The target was a VOC family protein from a Chloroflexota bacterium.

Target sequence: MKARVDHVGVVVASLERTGQFVRDVLGLELTLEPPPLPGGVNTAFYGEGARVELIQIADAQARERRLGDAEARVEHIALEVEDVLALIEQLKAKGVRFTTDEPVQVRENLVVWTVPDTSAGVMWQLFSRARP

Starting minibinder sequence: MSIEEELIELAVKVMEGKASTEELREFLKKHGISTNQLVKFYSKKYPDSVEAINYVQRLVWEMEQEAKKQ

Backbone model:
Amino acid sequence: MKARVDHVGVVVASLERTGQFVRDVLGLELTLEPPPLPGGVNTAFYGEGARVELIQIADAQARERRLGDAEARVEHIALEVEDVLALIEQLKAKGVRFTTDEPVQVRENLVVWTVPDTSAGVMWQLFSRARP
Amino acid sequence: MSIEEELIELAVKVMEGKASTEELREFLKKHGISTNQLVKFYSKKYPDSVEAINYVQRLVWEMEQEAKKQ
Repeated sequence: MKARVDHVGVVVASLERTGQFVRDVLGLELTLEPPPLPGGVNTAFYGEGARVELIQIADAQARERRLGDAEARVEHIALEVEDVLALIEQLKAKGVRFTTDEPVQVRENLVVWTVPDTSAGVMWQLFSRARP
Repeated sequence: MSIEEELIELAVKVMEGKASTEELREFLKKHGISTNQLVKFYSKKYPDSVEAINYVQRLVWEMEQEAKKQ
């Protein structure tokens, strides 16, 4: 399988604190700030190519459920693959479960997410371009 | 308001800390709705944002972890 890392999503206690480290210490520029998401979630992407997505959950209780007392945890890894439809069947045969029965089309992409308990503890966001 | 619309509103409230995961679980059980269907309904509501869909995925996973502890 040919794949590239599109981004790694990292839940953080503070966008400002972790963003300062990523910008000032690692030297990665802020390259995308999507509008706030439903549920009080704010994100920021750093870098080009393979990007780091910082994710802050505004609600303290929801943040604690995901993060505990940690400063950051990896939430998901996004991989662009050549043909996500073909890959799904191969991964199912190897015991991977997905959160939906079928891919979800989002703009020009088909996307699936793995259930972490069946995919080495990580939610893998796998996507490929939807055919015209 | 349809059941689908009520479900999406409840899911958003849970993500905002304004409702509990137990309330959402009971709603799903009452109406015979799977977590797979919740994700599909949510993705129809927010069809242009993978990031929004990621967060409902996370909510589903959290509910499953809580159920295992009980």

All structures and binding outcomes described here were predicted from models of the interface, and none was measured.

Trial 1 introduced D48->N + E62->D + Q65->R into the starting binder. Loop residue D48 had made a backbone hydrogen bond with target R107. On helix 4, E62 had grazed target R65 and R66, and Q65 had hydrogen-bonded to target D117. Predicted binding was essentially unchanged, and the start remained the running best. The variant could not be placed reliably, so its contacts were unknown.

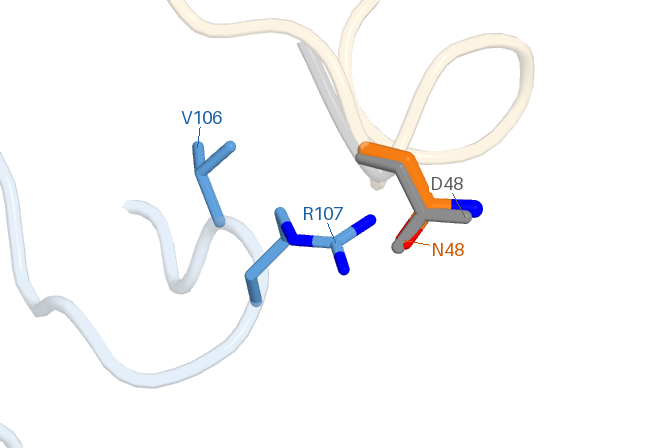
D48->N near target V106 and R107, with the old side chain in gray, the new one in orange and target residues in blue. Only one of the repeated predictions is pictured each time, with dashes for its possible hydrogen bonds; the text counts only contacts that most of the models share.

Trial 2 tested S49->Y + I53->R + E62->Q. Loop residue S49 had skimmed target L37, V106 and R107, I53 on helix 4 had rested against target W113, and E62 had lain near target R65 and R66. The variant was predicted to bind more weakly. Its pose was uncertain, although a charge at the hydrophobic contact of position 53 may have been costly.

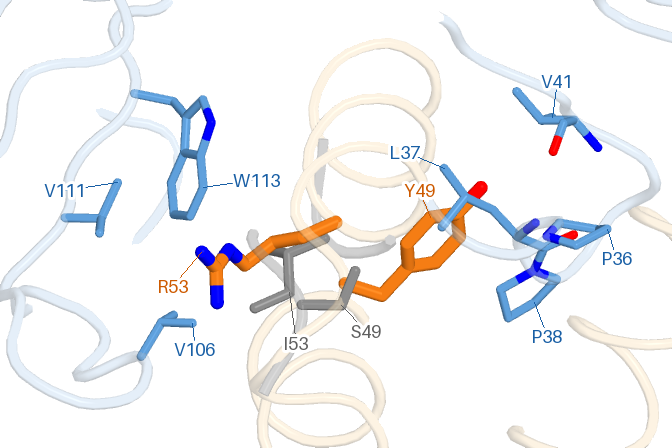
S49->Y + I53->R overlaid on the earlier pose, with target L37, V106 and W113.

Trial 3 combined G17->Y + Y55->I + K68->Y. Loop residue G17 had just reached target D59, while on helix 4, Y55 had packed against target V41 and I55, and K68 had formed a salt bridge with target D117. Predicted affinity decreased. No dependable pose emerged, but removal of the aromatic ring or the salt bridge could have contributed.

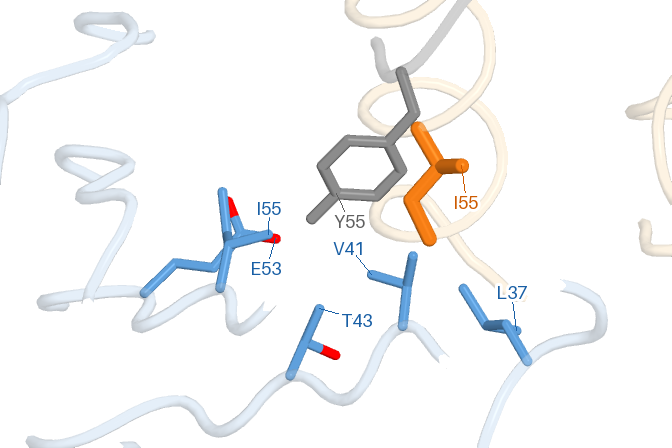
Binder Y55->I among target L37, V41, T43, E53 and I55.

Trial 4 made S49->W + Y55->M + W61->D. S49 had bordered target L37, V106 and R107, Y55 had contacted target V41 and I55, and W61 on helix 4 had leaned on target P116. The combination was computed to be unfavorable. The model did not settle on an interface, though aspartate would be a poor substitute for a ring packed against proline.

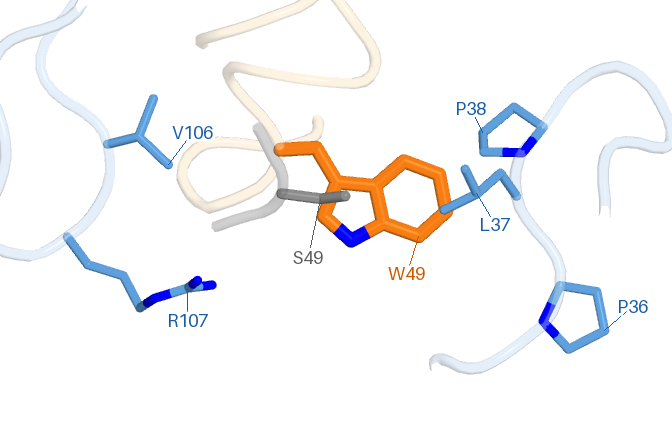
S49->W superimposed on the earlier pose, near target L37, P38, V106 and R107.

Trial 5 tested W61->Y alone, replacing the indole that had touched target P116. This design was predicted to bind much more tightly and became the running best. Y61 contacted target T99, V115, P116 and M123, and binder I53 gained packing against target V106. The smaller, hydroxyl-bearing ring probably fitted this largely nonpolar patch more comfortably.

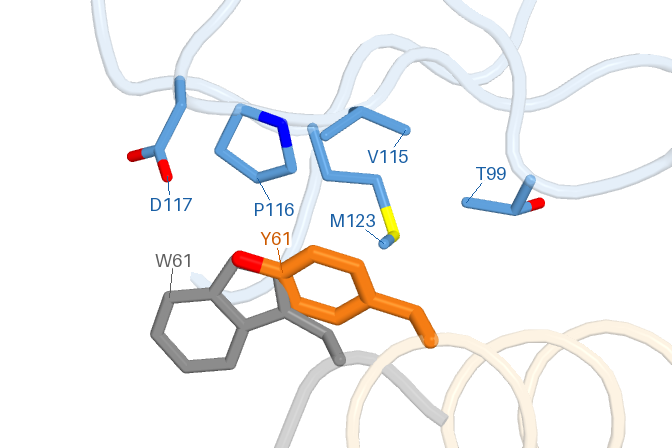
W61->Y beside target T99, V115, P116, D117 and M123.

Trial 6 made E62->V in the new running best, where E62 had packed against target R66 and formed a salt bridge with it. Computed binding went down sharply. The valine variant had no reliable pose, but the loss of an acidic partner for the target's arginines was a likely cause.

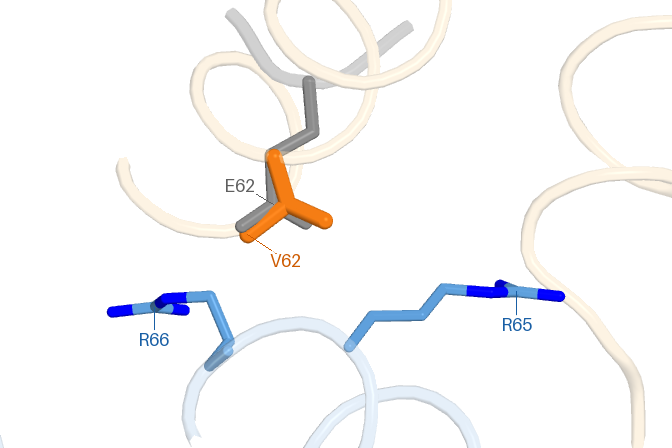
E62->V next to target R65 and R66.

Trial 7 introduced M15->L + N54->S + Y61->W. M15 on helix 1 had touched target G39, N54 on helix 4 had hydrogen-bonded to target E75 and W113, and Y61 had occupied the patch around target P116. Predicted binding was greatly reduced. L15 and W61 kept their predecessors' partners, whereas S54 retained target W113 but lost the bond to E75. Serine may have been too short to reach both, although the return to tryptophan could also have mattered.

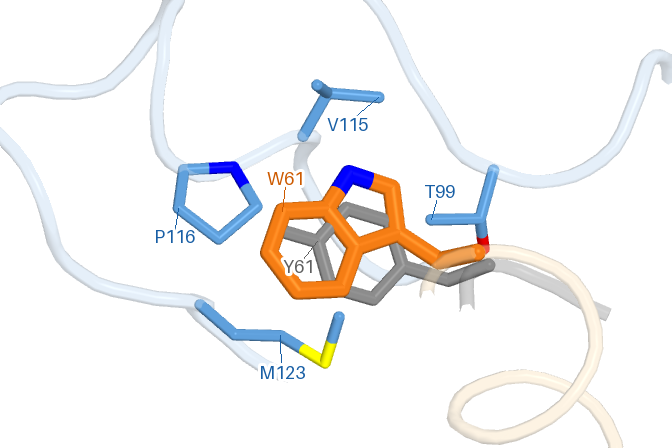
Y61->W with target T99, V115, P116 and M123.

Trial 8 tested Y42->F + N54->R + R58->Y. Y42 on helix 3 had grazed target P38, and N54 had linked target E75 and W113. R58 on helix 4 had paired with target E75 and touched M123, close to the like charge of target R66. Predicted affinity decreased. F42 packed against target P38, R54 formed salt bridges with target E53 and E75, and Y58 lay against target R66, E75 and M123. These contacts did not explain the decline, but binder I53 and Y61 lost target V106 and T99, respectively, perhaps because the bulkier R54 shifted the helix.

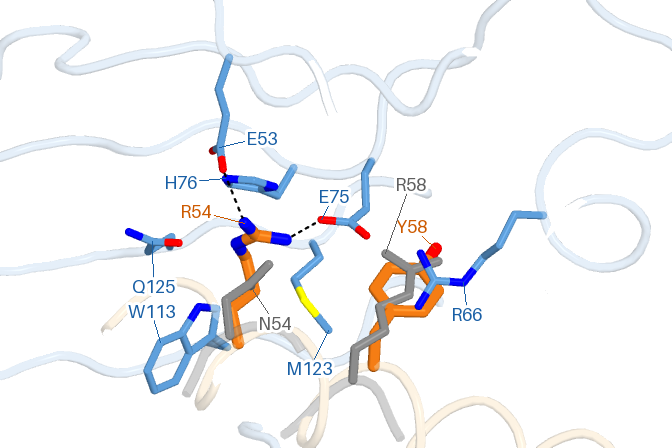
N54->R + R58->Y among target E53, R66, E75, H76, W113 and M123.

Trial 9 made Y61->R, replacing the ring that had contacted target T99, V115, P116 and M123. The mutation was computed to be strongly unfavorable. No trustworthy pose was obtained, but a flexible, charged side chain presumably suited this mostly hydrophobic surface poorly.

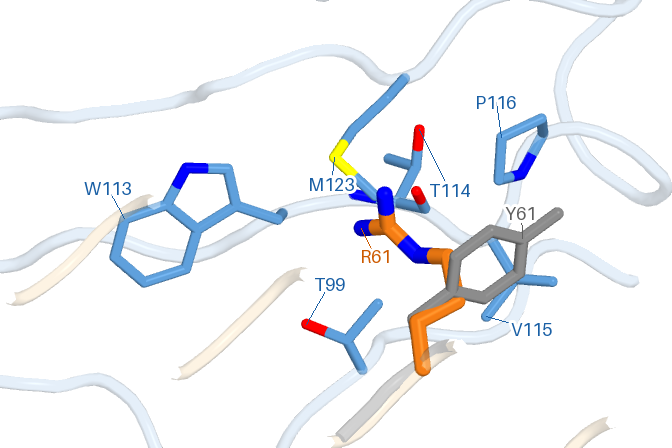
Y61->R overlaid on the earlier pose, with target T99, V115, P116 and M123.

Trial 10 combined E16->S + V39->I + Y61->W. E16 on helix 1 had touched target G39, V39 on helix 3 had touched target T100, and Y61 had covered the patch around target P116. The variant was predicted to bind much more weakly. S16 kept its contact and I39 added target T99, but W61 retained only target P116. Tryptophan was the likeliest liability, given the isolated comparison in trial 5.

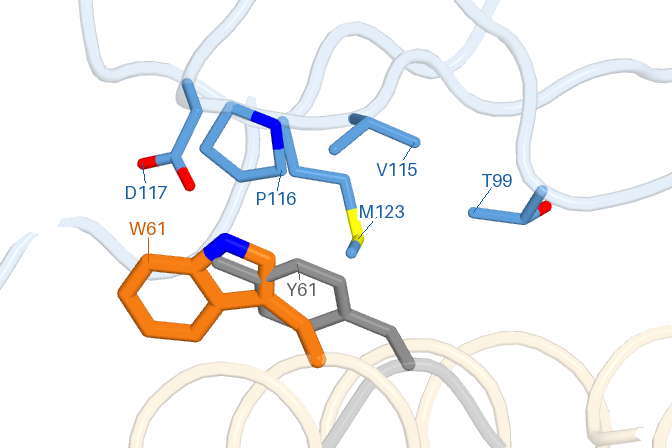
Y61->W near target T99, V115, P116, D117 and M123.

Trial 11 tested I53->M at a position that had packed against target V104, V106 and W113. Computed binding went down. Methionine kept target V104 and W113 but lost V106, suggesting that the branched, less flexible isoleucine matched this surface better.

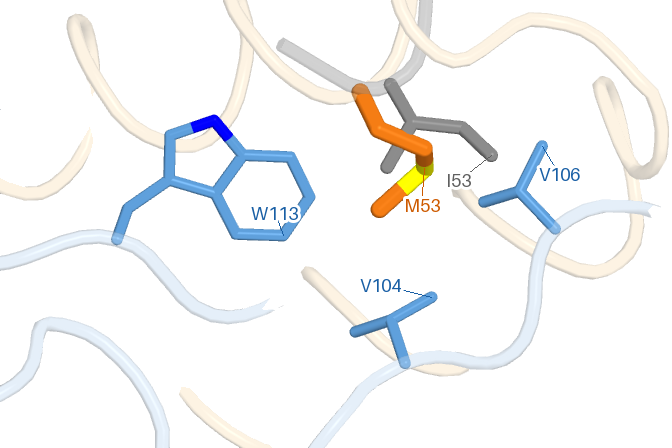
I53->M against target V104, V106 and W113.

Trial 12 made N54->Q, lengthening the amide that had hydrogen-bonded to target E75 and W113. Predicted affinity stayed about the same, and N54 was retained. Q54 kept both bonds and added one to target Q125, while binder I53 lost target V104 and V106. The polar gain may have been offset by poorer packing nearby.

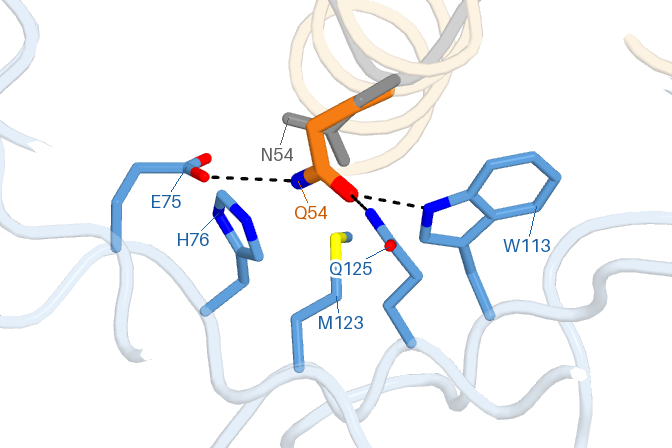
N54->Q with target E75, H76, W113, M123 and Q125.

Trial 13 introduced Y55->N + Q57->N + R58->Y, all on helix 4. Y55 had packed against target V41, I57 and R66, and Q57 had hydrogen-bonded to target T99 while touching W113 and M123. R58 had formed a salt bridge with target E75 beside target R66. Predicted binding was greatly improved, and all three mutations entered the running best.

N55 kept target V41 and hydrogen-bonded to R66, and N57 kept target T99 and W113. Y58 packed against target R66, E75 and M123 and hydrogen-bonded to R73, while binder E62 gained a salt bridge with target R65. Replacing a positive charge with neutral hydrogen-bonding groups plausibly suited this arginine-rich region. No single mutation could be credited, however, and R58->Y had also been part of the unfavorable combination in trial 8.

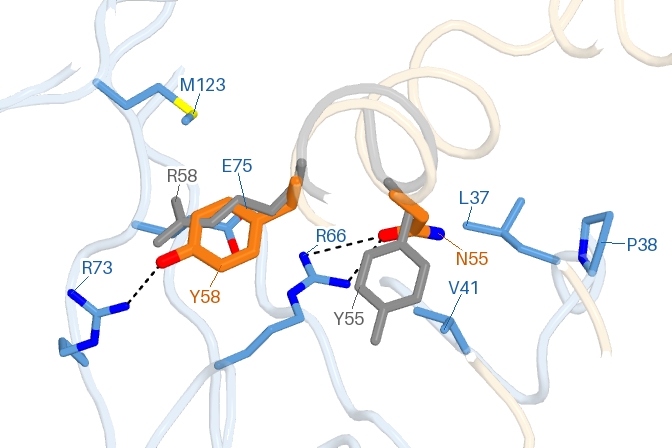
Y55->N + R58->Y among target V41, R66, R73, E75 and M123.

Trial 14 repeated N54->Q in the new running best, where N54 still bonded to target E75 and W113. Predicted binding was again about unchanged, so asparagine stayed. Q54 preserved those bonds and added one to target H76, along with packing against H76 and W113. The cost of ordering a longer side chain may have canceled the benefit.

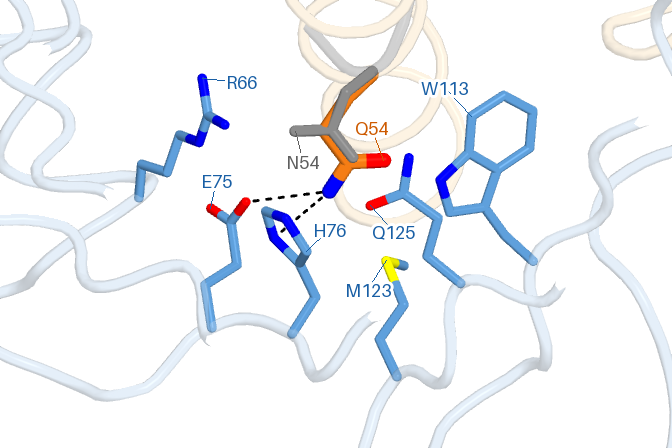
N54->Q beside target E75, H76, W113 and Q125.

Trial 15 tested S43->W on helix 3, where serine had only brushed target V104. Predicted affinity decreased. W43 reached target V106 and R107, but the backbone hydrogen bond between binder P47 and target R107 disappeared. The large indole may have pushed the neighboring loops apart.

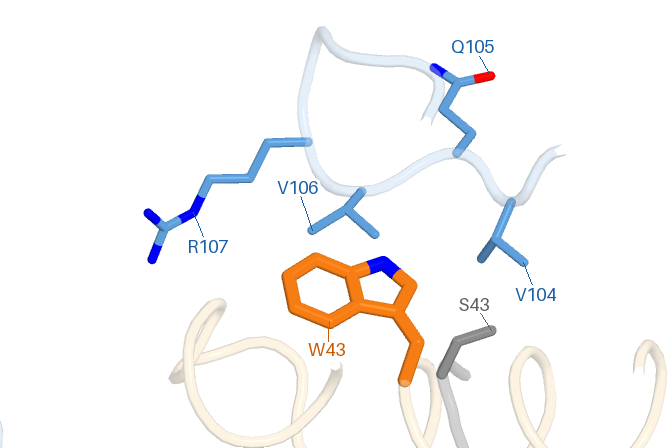
S43->W near target V104, Q105, V106 and R107.

Trial 16 made E16->G, removing a side chain that had rested on target G39. The mutation was computed to be roughly neutral and was not kept. G16 made only marginal contact and binder M15 lost target G39, but binder V12 gained packing against target P38, and V14 gained a backbone hydrogen bond with target R65. The glutamate thus appeared dispensable.

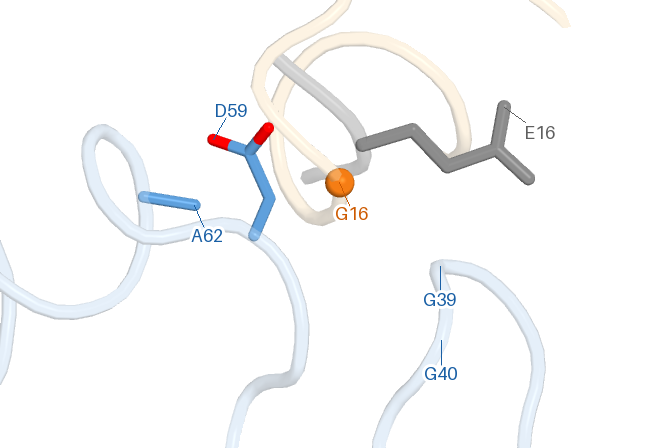
E16->G with target G39, G40, D59 and A62.

Trial 17 combined E16->G + N54->Q + N57->S. E16 had touched target G39, N54 had bonded to target E75 and W113, and N57 had bonded to target T99 while touching W113. Computed binding held about level, leaving the running best in place. G16 made little contact, Q54 added bonds to target H76 and Q125, and S57 preserved the bond to target T99. Binder N36 and P47 lost hydrogen bonds to the target backbone, possibly balancing the gains.

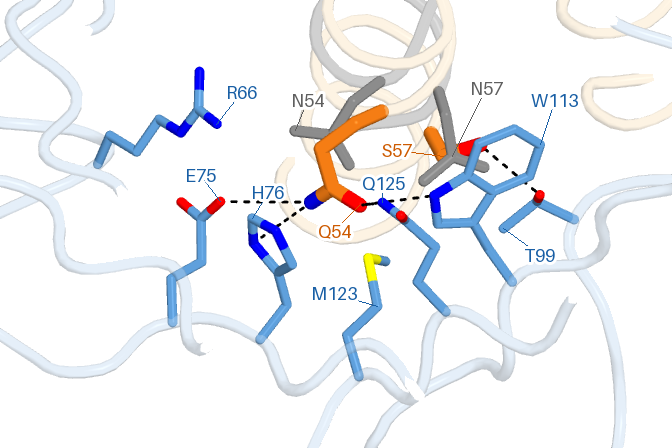
N54->Q + N57->S among target E75, H76, T99, W113, M123 and Q125.

Trial 18 tested V12->N + S49->F + Y58->D. V12 on helix 1 had skirted target P38 and G39, and S49 had grazed target L37 and V106. Y58 had engaged target R66, R73, E75 and M123. The variant was predicted to bind far more weakly. Its placement was unreliable, but in the earlier pose aspartate would have forfeited the ring's packing and brought a negative charge near target E75.

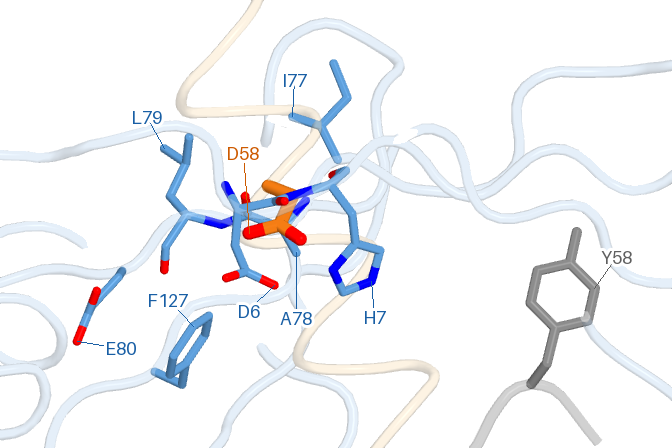
Y58->D superimposed on the earlier pose, with target D6, H7, I77, A78, L79, E80 and F127.

Trial 19 made S49->K + N57->Y + E62->D. S49 had lain near target L37 and V106, and N57 had contacted target T99 and W113. E62 had paired with target R65 and hydrogen-bonded to the backbone of R66. Predicted affinity decreased steeply. The interface could not be modeled with confidence, though tyrosine may have crowded position 57, and the shorter aspartate may have fallen short of its partners.

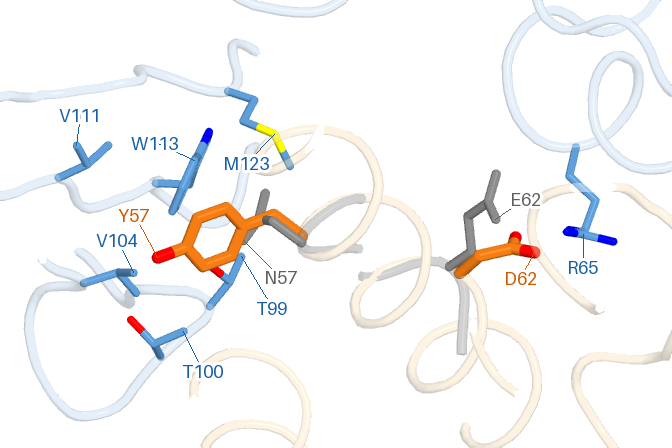
N57->Y + E62->D overlaid on the earlier pose, with target R65, T99, W113 and M123.

The best design overall came from trial 13 and carried Y55->N + Q57->N + R58->Y + W61->Y. It had a confidently modeled interface and was predicted to bind much more tightly than the start.

Final sequence: MSIEEELIELAVKVMEGKASTEELREFLKKHGISTNQLVKFYSKKYPDSVEAINNVNYLVYEMEQEAKKQ

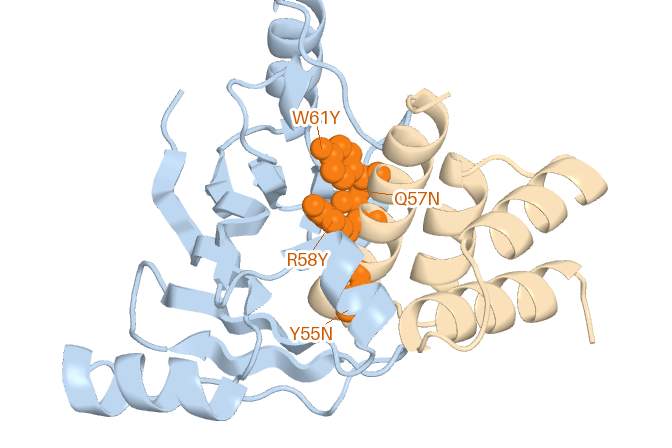
The final complex, with the target in pale blue, the binder in pale orange and side chains that differ from the start as orange spheres.

The predictions favored an interface carried by binder helix 4. Single mutations supported a branched hydrophobic isoleucine at position 53 against target V106 and W113, tyrosine at 61 against target P116 and M123, and glutamate at 62 beside target R65 and R66. At binder position 54, either asparagine or glutamine served to link target E75 and W113. Binder N55, N57 and Y58 were favored as a group, supplying small polar partners for target R66 and T99 and a neutral ring that hydrogen-bonded to target R73. Supporting contacts joined binder N36 to target D101, binder P47 to target R107 and binder K68 to target D117.

In the binder, the predictions disfavored tryptophan or arginine at 61, methionine at 53, valine at 62 and tryptophan at 43. With less certainty, because the mutations came in combinations, they also argued against arginine at 53 or 54, a large ring at 57 and aspartate at 58 or 61. Extra hydrogen bonds alone did not raise predicted affinity, and added bulk was disfavored where it came with the loss of neighboring contacts.